# Side-chain changes in a minibinder designed against a *Caldithrix abyssi* pyrophosphokinase

The target is 2-amino-4-hydroxy-6-hydroxymethyldihydropteridine pyrophosphokinase, a folate biosynthesis enzyme, from *Caldithrix abyssi*.

Target sequence: MQYWIGLGSNLGDRLENLKLARQALNRFGTIQCSSPVYQTAAWGKKDQPPFLNAVVLLESGLNPFRLLRKLKQTEVRLGRTKSERWGPRKIDLDILEWEGTPVQTSILKIPHPLLKQRVFVLQPMAWIDQQFTFRSGEKIATLLQQLEGHDDCQLLIEKW

Starting binder, 93 residues: HRFPVAIYYLGKAIDEIDGSEIGDMAYVEELLEEMKKELKKKTNLSDKKVNALVDEMFMTSLLAFDKIENLSFDERLEAYRKIAEKLYEKKKQ

Backbone model:
């Protein structure tokens, strides 16, 4: 099953955090494509460091809840240091979309409920597949033309 | 033992995740909704607090599963019960 995975980091060595998280995804399936890394302003919190964001296309045999478990375990493992046992997370991993039927539980919603509102995931997704079509039939390129905030999301690193 | 029916639904949901193939998640959703209904009957917590509590109980238990997967179903329920009681006491305060 094909999964669209969002990666974000705004703490510590942000690029290294993305690389380590992507490396961990290879344990859960086969990475078919990685977007460039984009830099964005922190969503909803203007006084935080800028995020680095990327999207990965992952082929996996895990069901969505098994994959969620693996992603959350990875966030915990990569988000802790000896001196910051309760510190903020260094990496965010989200299931944005998958090719299976929608998931509508309180702990996991696929498609991601904010997917169509977030330029920092849509722009990396469109880089991977310019012809991506939402379940509504709406095309990602059309949606990106309608959204504000393109200037806040800039391609930073093409190959990582 | 607090919330034995809710903990049963939690245990069934986690087992369904481990046993399910890709594409059949509707039963997990049903089990979690039954768990929410049971906690609403057994506590004075608001719906918002019950939903948050179920999310915390489920995610914490799901993360713990790798360490207890070889135990019997009843033994796993005991582990989930301990998680659930700790989280409930926090939410109640």

The site centres on a target helix running from Pro64 to Gln73, rich in basic residues and preceded by Asn63. Beside it lie Met1, Trp98 and the segment from Val103 to Ile107.

All structures and outcomes come from computational prediction and may not reflect real binding. Each trial makes its changes to the baseline, the best binder so far, which is initially the starting design.

## Trial 1: I17M/L63F/F65L

Binding is evaluated for I17M/L63F/F65L, which is predicted to hurt it greatly. In the baseline, the binder's helix 1 residue Ile17 packs against target Phe65 and Arg66 and makes a backbone hydrogen bond to Asn63. In helix 3, binder Leu63 rests on target Arg69, which the binder's own Phe65 only grazes. The variant has no reliable pose, and no single change can be blamed.

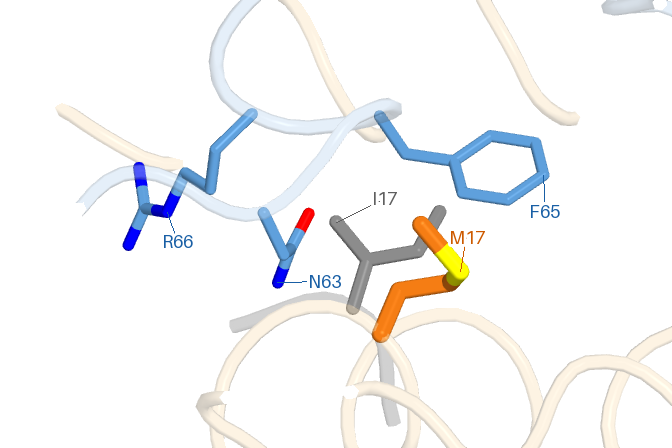
I17M near target Asn63, Phe65 and Arg66, with the old side chain gray, the new one orange and target residues blue. These views use one predicted model apiece and draw its polar contacts as dashes; the discussion ignores those that don't recur across predictions.

## Trial 2: G23A

After G23A, the predicted affinity is lower. Binder Gly23, in the loop between helices 1 and 2, only brushes target Trp98 and Thr101, yet adding a methyl group leaves the placement uncertain. The loop may need a backbone conformation that glycine adopts more easily.

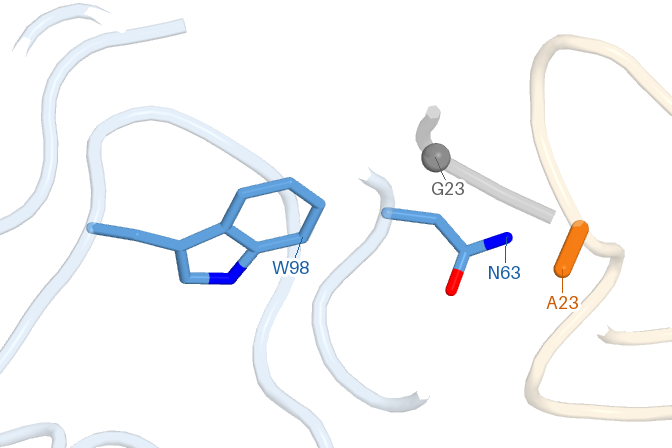
G23A laid onto the baseline pose, with target Asn63 and Trp98.

## Trial 3: I17T/V28T/K36L

The predicted effect of I17T/V28T/K36L is much weaker binding, and no dependable pose emerges. Binder Ile17 and Val28 (helix 2) both pack on target Phe65, so the threonines may put hydroxyl groups where nonpolar contact is preferred. Leucine also cannot make binder Lys36's hydrogen bond to target Ser106.

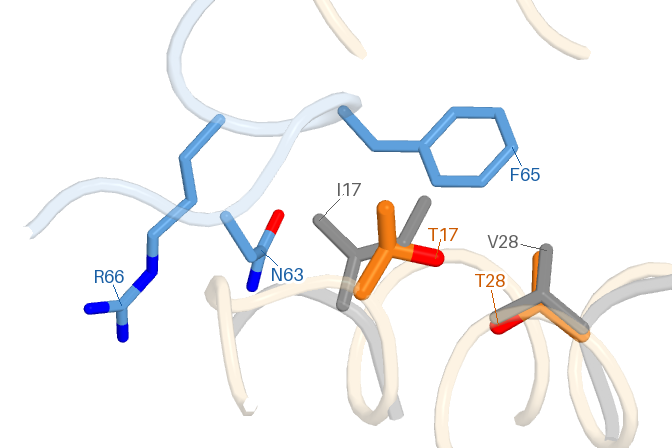
I17T and V28T laid onto the baseline pose, with target Asn63, Phe65 and Arg66.

## Trial 4: I22G/L63N

Modelling indicates that I22G/L63N hurts binding severely. Glycine removes the binder loop side chain that lies against target Met1 and Trp98, while asparagine replaces the leucine on target Arg69 with a polar amide. Either loss of nonpolar surface could explain the unresolved pose.

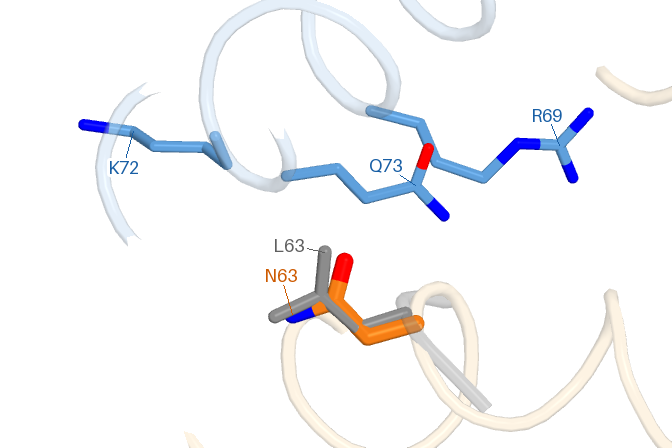
L63N laid onto the baseline pose, with target Arg69, Lys72 and Gln73.

## Trial 5: I17V/D18I/E29S

After I17V/D18I/E29S, the computed affinity is lower, with no trustworthy pose. Valine shortens the side chain on target Phe65, and isoleucine cannot keep binder Asp18's salt bridge to target Arg66. Serine has less reach than binder Glu29, which lies on target Gln104 and Thr105. Their separate effects are unknown.

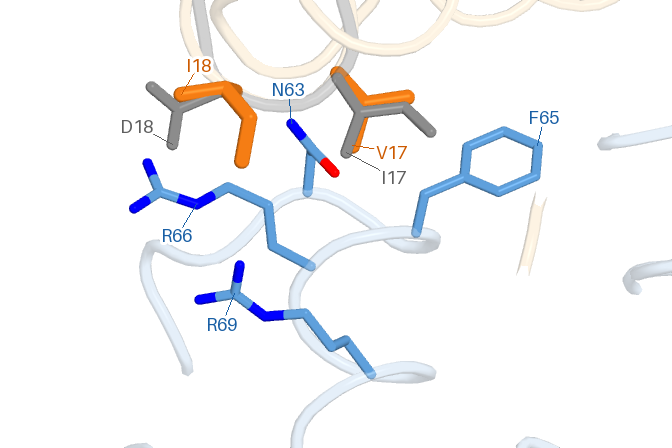
I17V and D18I with target Asn63, Phe65, Arg66 and Arg69.

## Trial 6: E21A

The expected effect of E21A is weaker binding. Binder loop residue Glu21 has only marginal contact with target Asn63, and the variant cannot be placed reliably, so contacts do not explain the result. Losing negative charge near a basic site is one possibility.

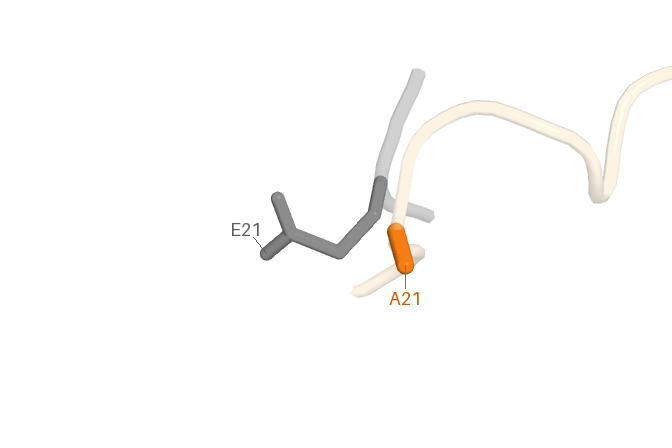
E21A, with no target residue close enough to draw.

## Trial 7: I17H/D18E

I17H/D18E is predicted to hurt binding greatly and yields no settled pose. Glutamate retains the charge that pairs with target Arg66, whereas histidine brings a polar ring to the position packed against target Phe65. Histidine is the more drastic change, but neither is tested alone.

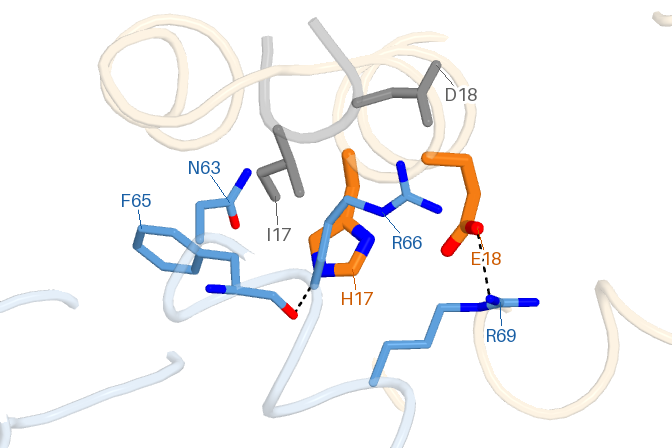
I17H and D18E with target Asn63, Phe65, Arg66 and Arg69.

## Trial 8: I22S/E29D/F65V

After I22S/E29D/F65V, the modelled affinity is lower and the pose is uncertain. All three binder side chains shrink: Ile22 on target Met1 and Trp98, Glu29 on Gln104 and Thr105, and Phe65 at the fringe of Arg69. Reduced packing, against the target or within the binder, may be responsible.

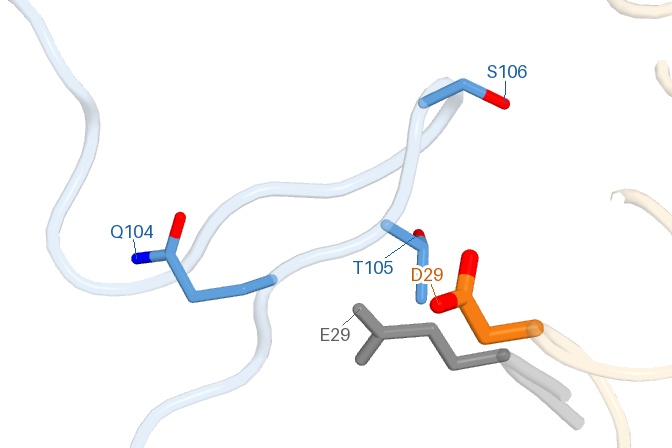
E29D with target Gln104, Thr105 and Ser106.

## Trial 9: D18E/E29A/D66E

The predicted effect of D18E/E29A/D66E is much stronger binding, and all three changes enter the baseline. Where binder Asp18 pairs only with target Arg66, Glu18 forms salt bridges with both Arg66 and Arg69, plus a backbone hydrogen bond to Arg66. Binder Glu66 keeps the aspartate's salt bridge to target Arg69 and hydrogen bond to Gln73, while adding packing on Arg69 and a salt bridge to Lys70.

Binder Ala29 largely withdraws from target Gln104 and Thr105. Binder Leu62 gains packing on target Phe65 and a backbone hydrogen bond to Arg69, while Ile17 stops packing on Arg66. Glutamate's extra methylene plausibly helps each acid reach more basic groups, although no change is isolated.

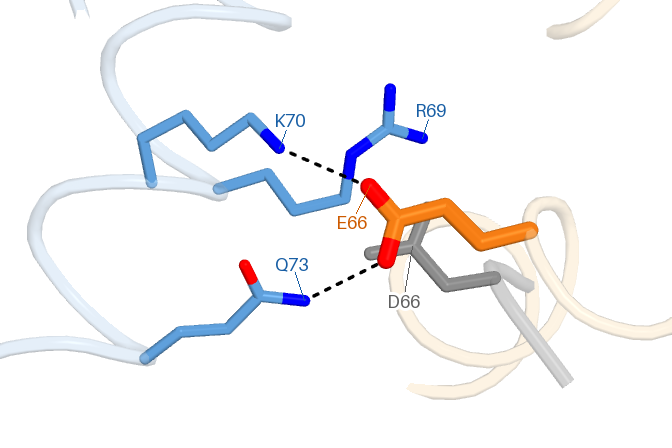
D66E with target Arg69, Lys70 and Gln73.

## Trial 10: I17Y/E18A/G19N

Binding is evaluated for I17Y/E18A/G19N, which is expected to hurt it severely. Alanine removes the binder carboxylate that bridges target Arg66 and Arg69. Tyrosine adds bulk beside target Phe65, and asparagine replaces a helix 1 glycine that skims Arg66. With no credible pose, lost charge and crowding remain possible causes.

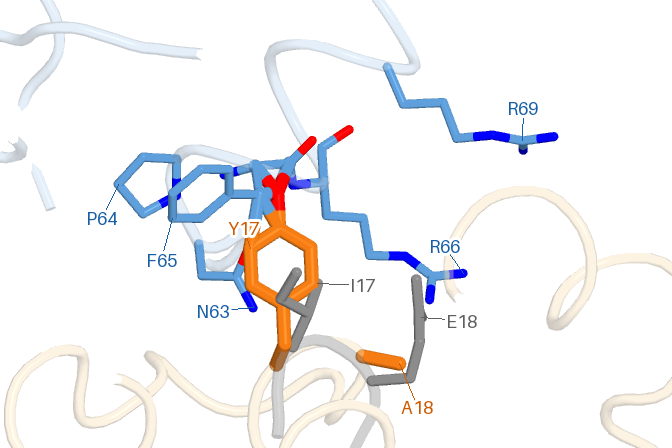
I17Y and E18A with target Asn63, Phe65, Arg66 and Arg69.

## Trial 11: E21R/F58Y/L63R

After E21R/F58Y/L63R, the predicted affinity is far lower, and no clear pose is found. In this baseline, binder Glu21 shares a backbone hydrogen bond with target Asn63, and Leu63 packs on Arg69 and Gln73. Two arginines may be repelled by this basic surface. Tyrosine also adds a hydroxyl where binder Phe58, in helix 3, meets nonpolar target Phe65 and Ile107.

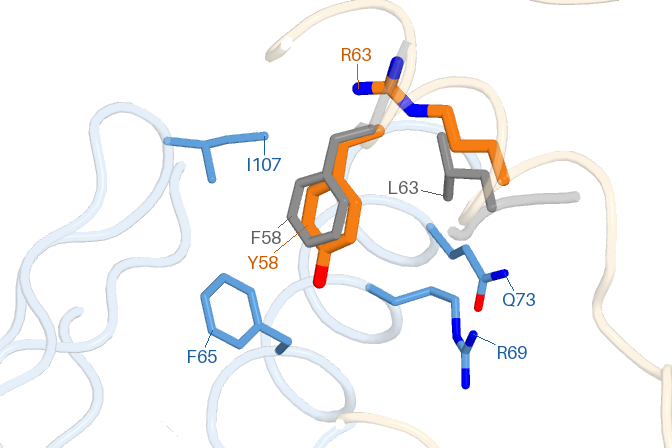
L63R and F58Y laid onto the baseline pose, with target Phe65, Arg69, Gln73 and Ile107.

## Trial 12: I17V/S20G

The computed effect of I17V/S20G is weaker binding. Binder Val17 retains isoleucine's packing on target Phe65 and backbone hydrogen bonds to Asn63 and Arg66. In the binder loop, Gly20 loses serine's backbone hydrogen bond to target Arg66, while Ile22 gains packing and a backbone hydrogen bond with Asn63. This exchange does not clearly account for the decline.

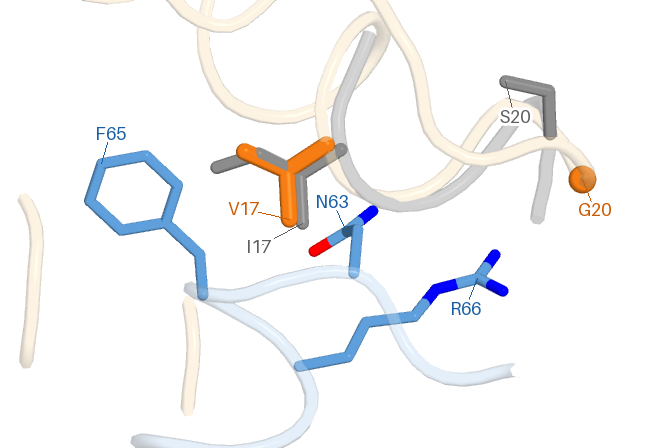
I17V and S20G with target Asn63, Phe65 and Arg66.

## Trial 13: I22S/L63M/E66D

I22S/L63M/E66D is computed to hurt binding. Binder Ser22 loses contact with target Met1, while Met63 keeps leucine's packing on Arg69 and Gln73. Binder Asp66 retains only the Arg69 salt bridge, giving up Lys70 and Gln73, consistent with a need for glutamate's reach.

Binder Leu62 also leaves target Phe65. New links from binder Ser20 to target Asn63 and from Glu21 to Arg66 apparently do not compensate.

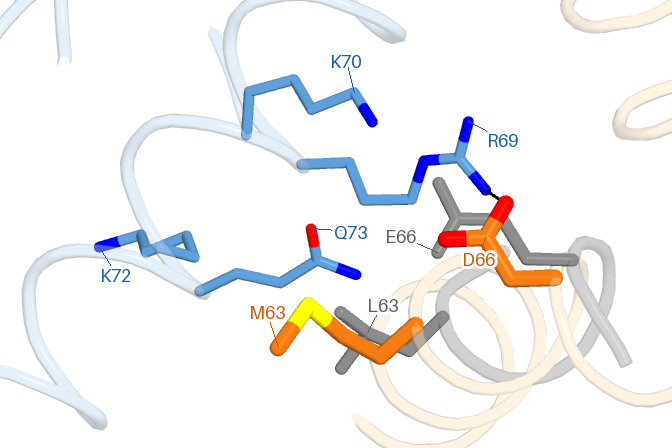
E66D and L63M with target Arg69, Lys70, Lys72 and Gln73.

## Trial 14: S20G

After S20G, the predicted affinity is higher, and the change joins the baseline. Binder Gly20 gives up the backbone hydrogen bond to target Arg66 and only grazes it and Asn63, but Ile22 gains a backbone hydrogen bond to Asn63. Glycine may let the loop settle more favorably. Comparison with trial 12 points to I17V as the liability there, perhaps because valine fills the space less well.

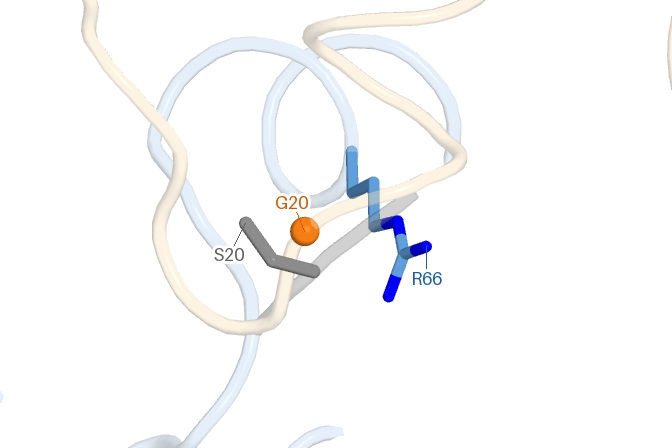
S20G with target Arg66.

## Trial 15: I14M/A64E

The expected effect of I14M/A64E is stronger binding, and both changes are retained. Neither binder position, in helices 1 and 3 respectively, contacts the target consistently before or after. Binder Met59 stops packing on target Lys72, as does Glu66 on Arg69, so contacts do not explain the gain. Altered internal packing or added negative charge might contribute.

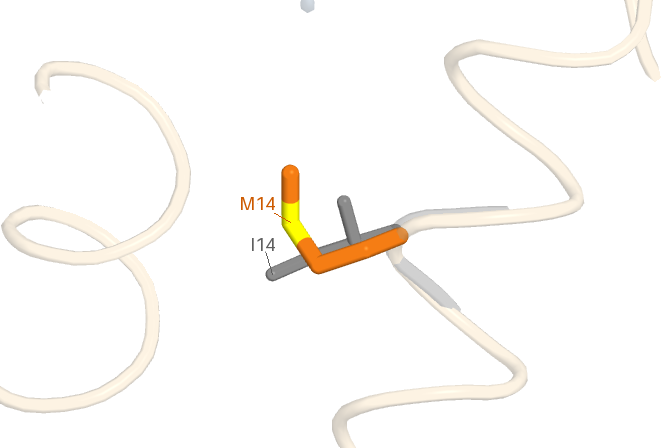
I14M, with no target residue close enough to draw.

## Trial 16: L63D

Binding is evaluated for L63D, which is predicted to hurt it greatly, so the baseline stands. Binder Leu63 packs on target Arg69 and Lys72. Aspartate still touches Arg69 and adds a salt bridge to it, but loses Lys72.

Binder Glu18 meanwhile loses its own Arg69 salt bridge, Met25 trades target Asn63 for Trp98, and Leu32 leaves Thr105, while Ile17 and Glu18 gain contacts with Asn63. Leucine's nonpolar bulk seems more useful here than another acid competing for Arg69.

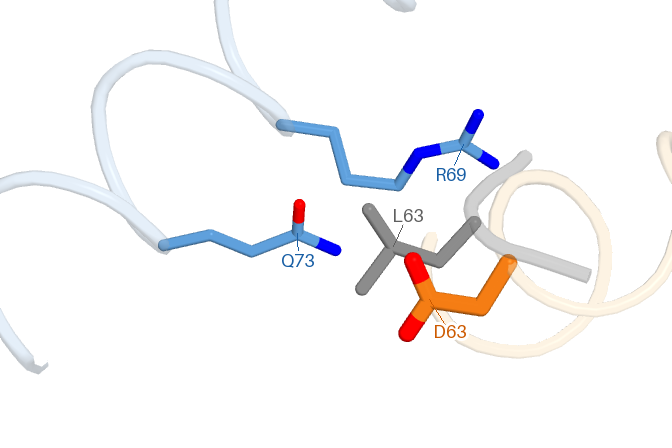
L63D with target Arg69 and Gln73, the old binder laid onto the new pose.

## What the predictions favor

The best design comes from trial 15 and carries I14M/D18E/S20G/E29A/A64E/D66E. It has a confidently modelled interface and is predicted to bind far better than the starting design.

Final binder: HRFPVAIYYLGKAMDEIEGGEIGDMAYVAELLEEMKKELKKKTNLSDKKVNALVDEMFMTSLLEFEKIENLSFDERLEAYRKIAEKLYEKKKQ

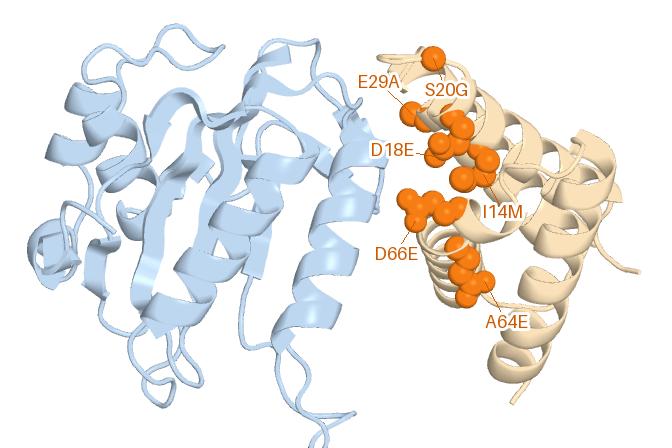
The final complex, with the target pale blue, the binder pale orange and side chains that differ from the start as orange spheres.

The predictions favor a nonpolar cluster around target Phe65, supplied by binder Ile17, Met25, Val28, Phe58 and Leu62, with isoleucine preferred over valine at 17. Binder Phe58 and Met59 cover target Ile107, Leu32 meets Thr105, Ile22 meets Met1, and Asp55 hydrogen-bonds to Ser106.

The basic target helix appears to suit long acidic side chains alongside nonpolar packing. In the final model, binder Glu18 pairs with target Arg66 and Arg69, Glu66 reaches Lys70 and Gln73, and Leu63 lies against Arg69 and Lys72. The binder loop fares best with glycine at 20 and 23 and glutamate at 21.

The single changes that the predictions disfavor are aspartate at binder position 63 and alanine at 21 or 23. Less certainly, since the evidence comes from combined changes, they also discourage adding arginines, trimming Ile22, and placing polar or aromatic side chains against target Phe65 from position 17.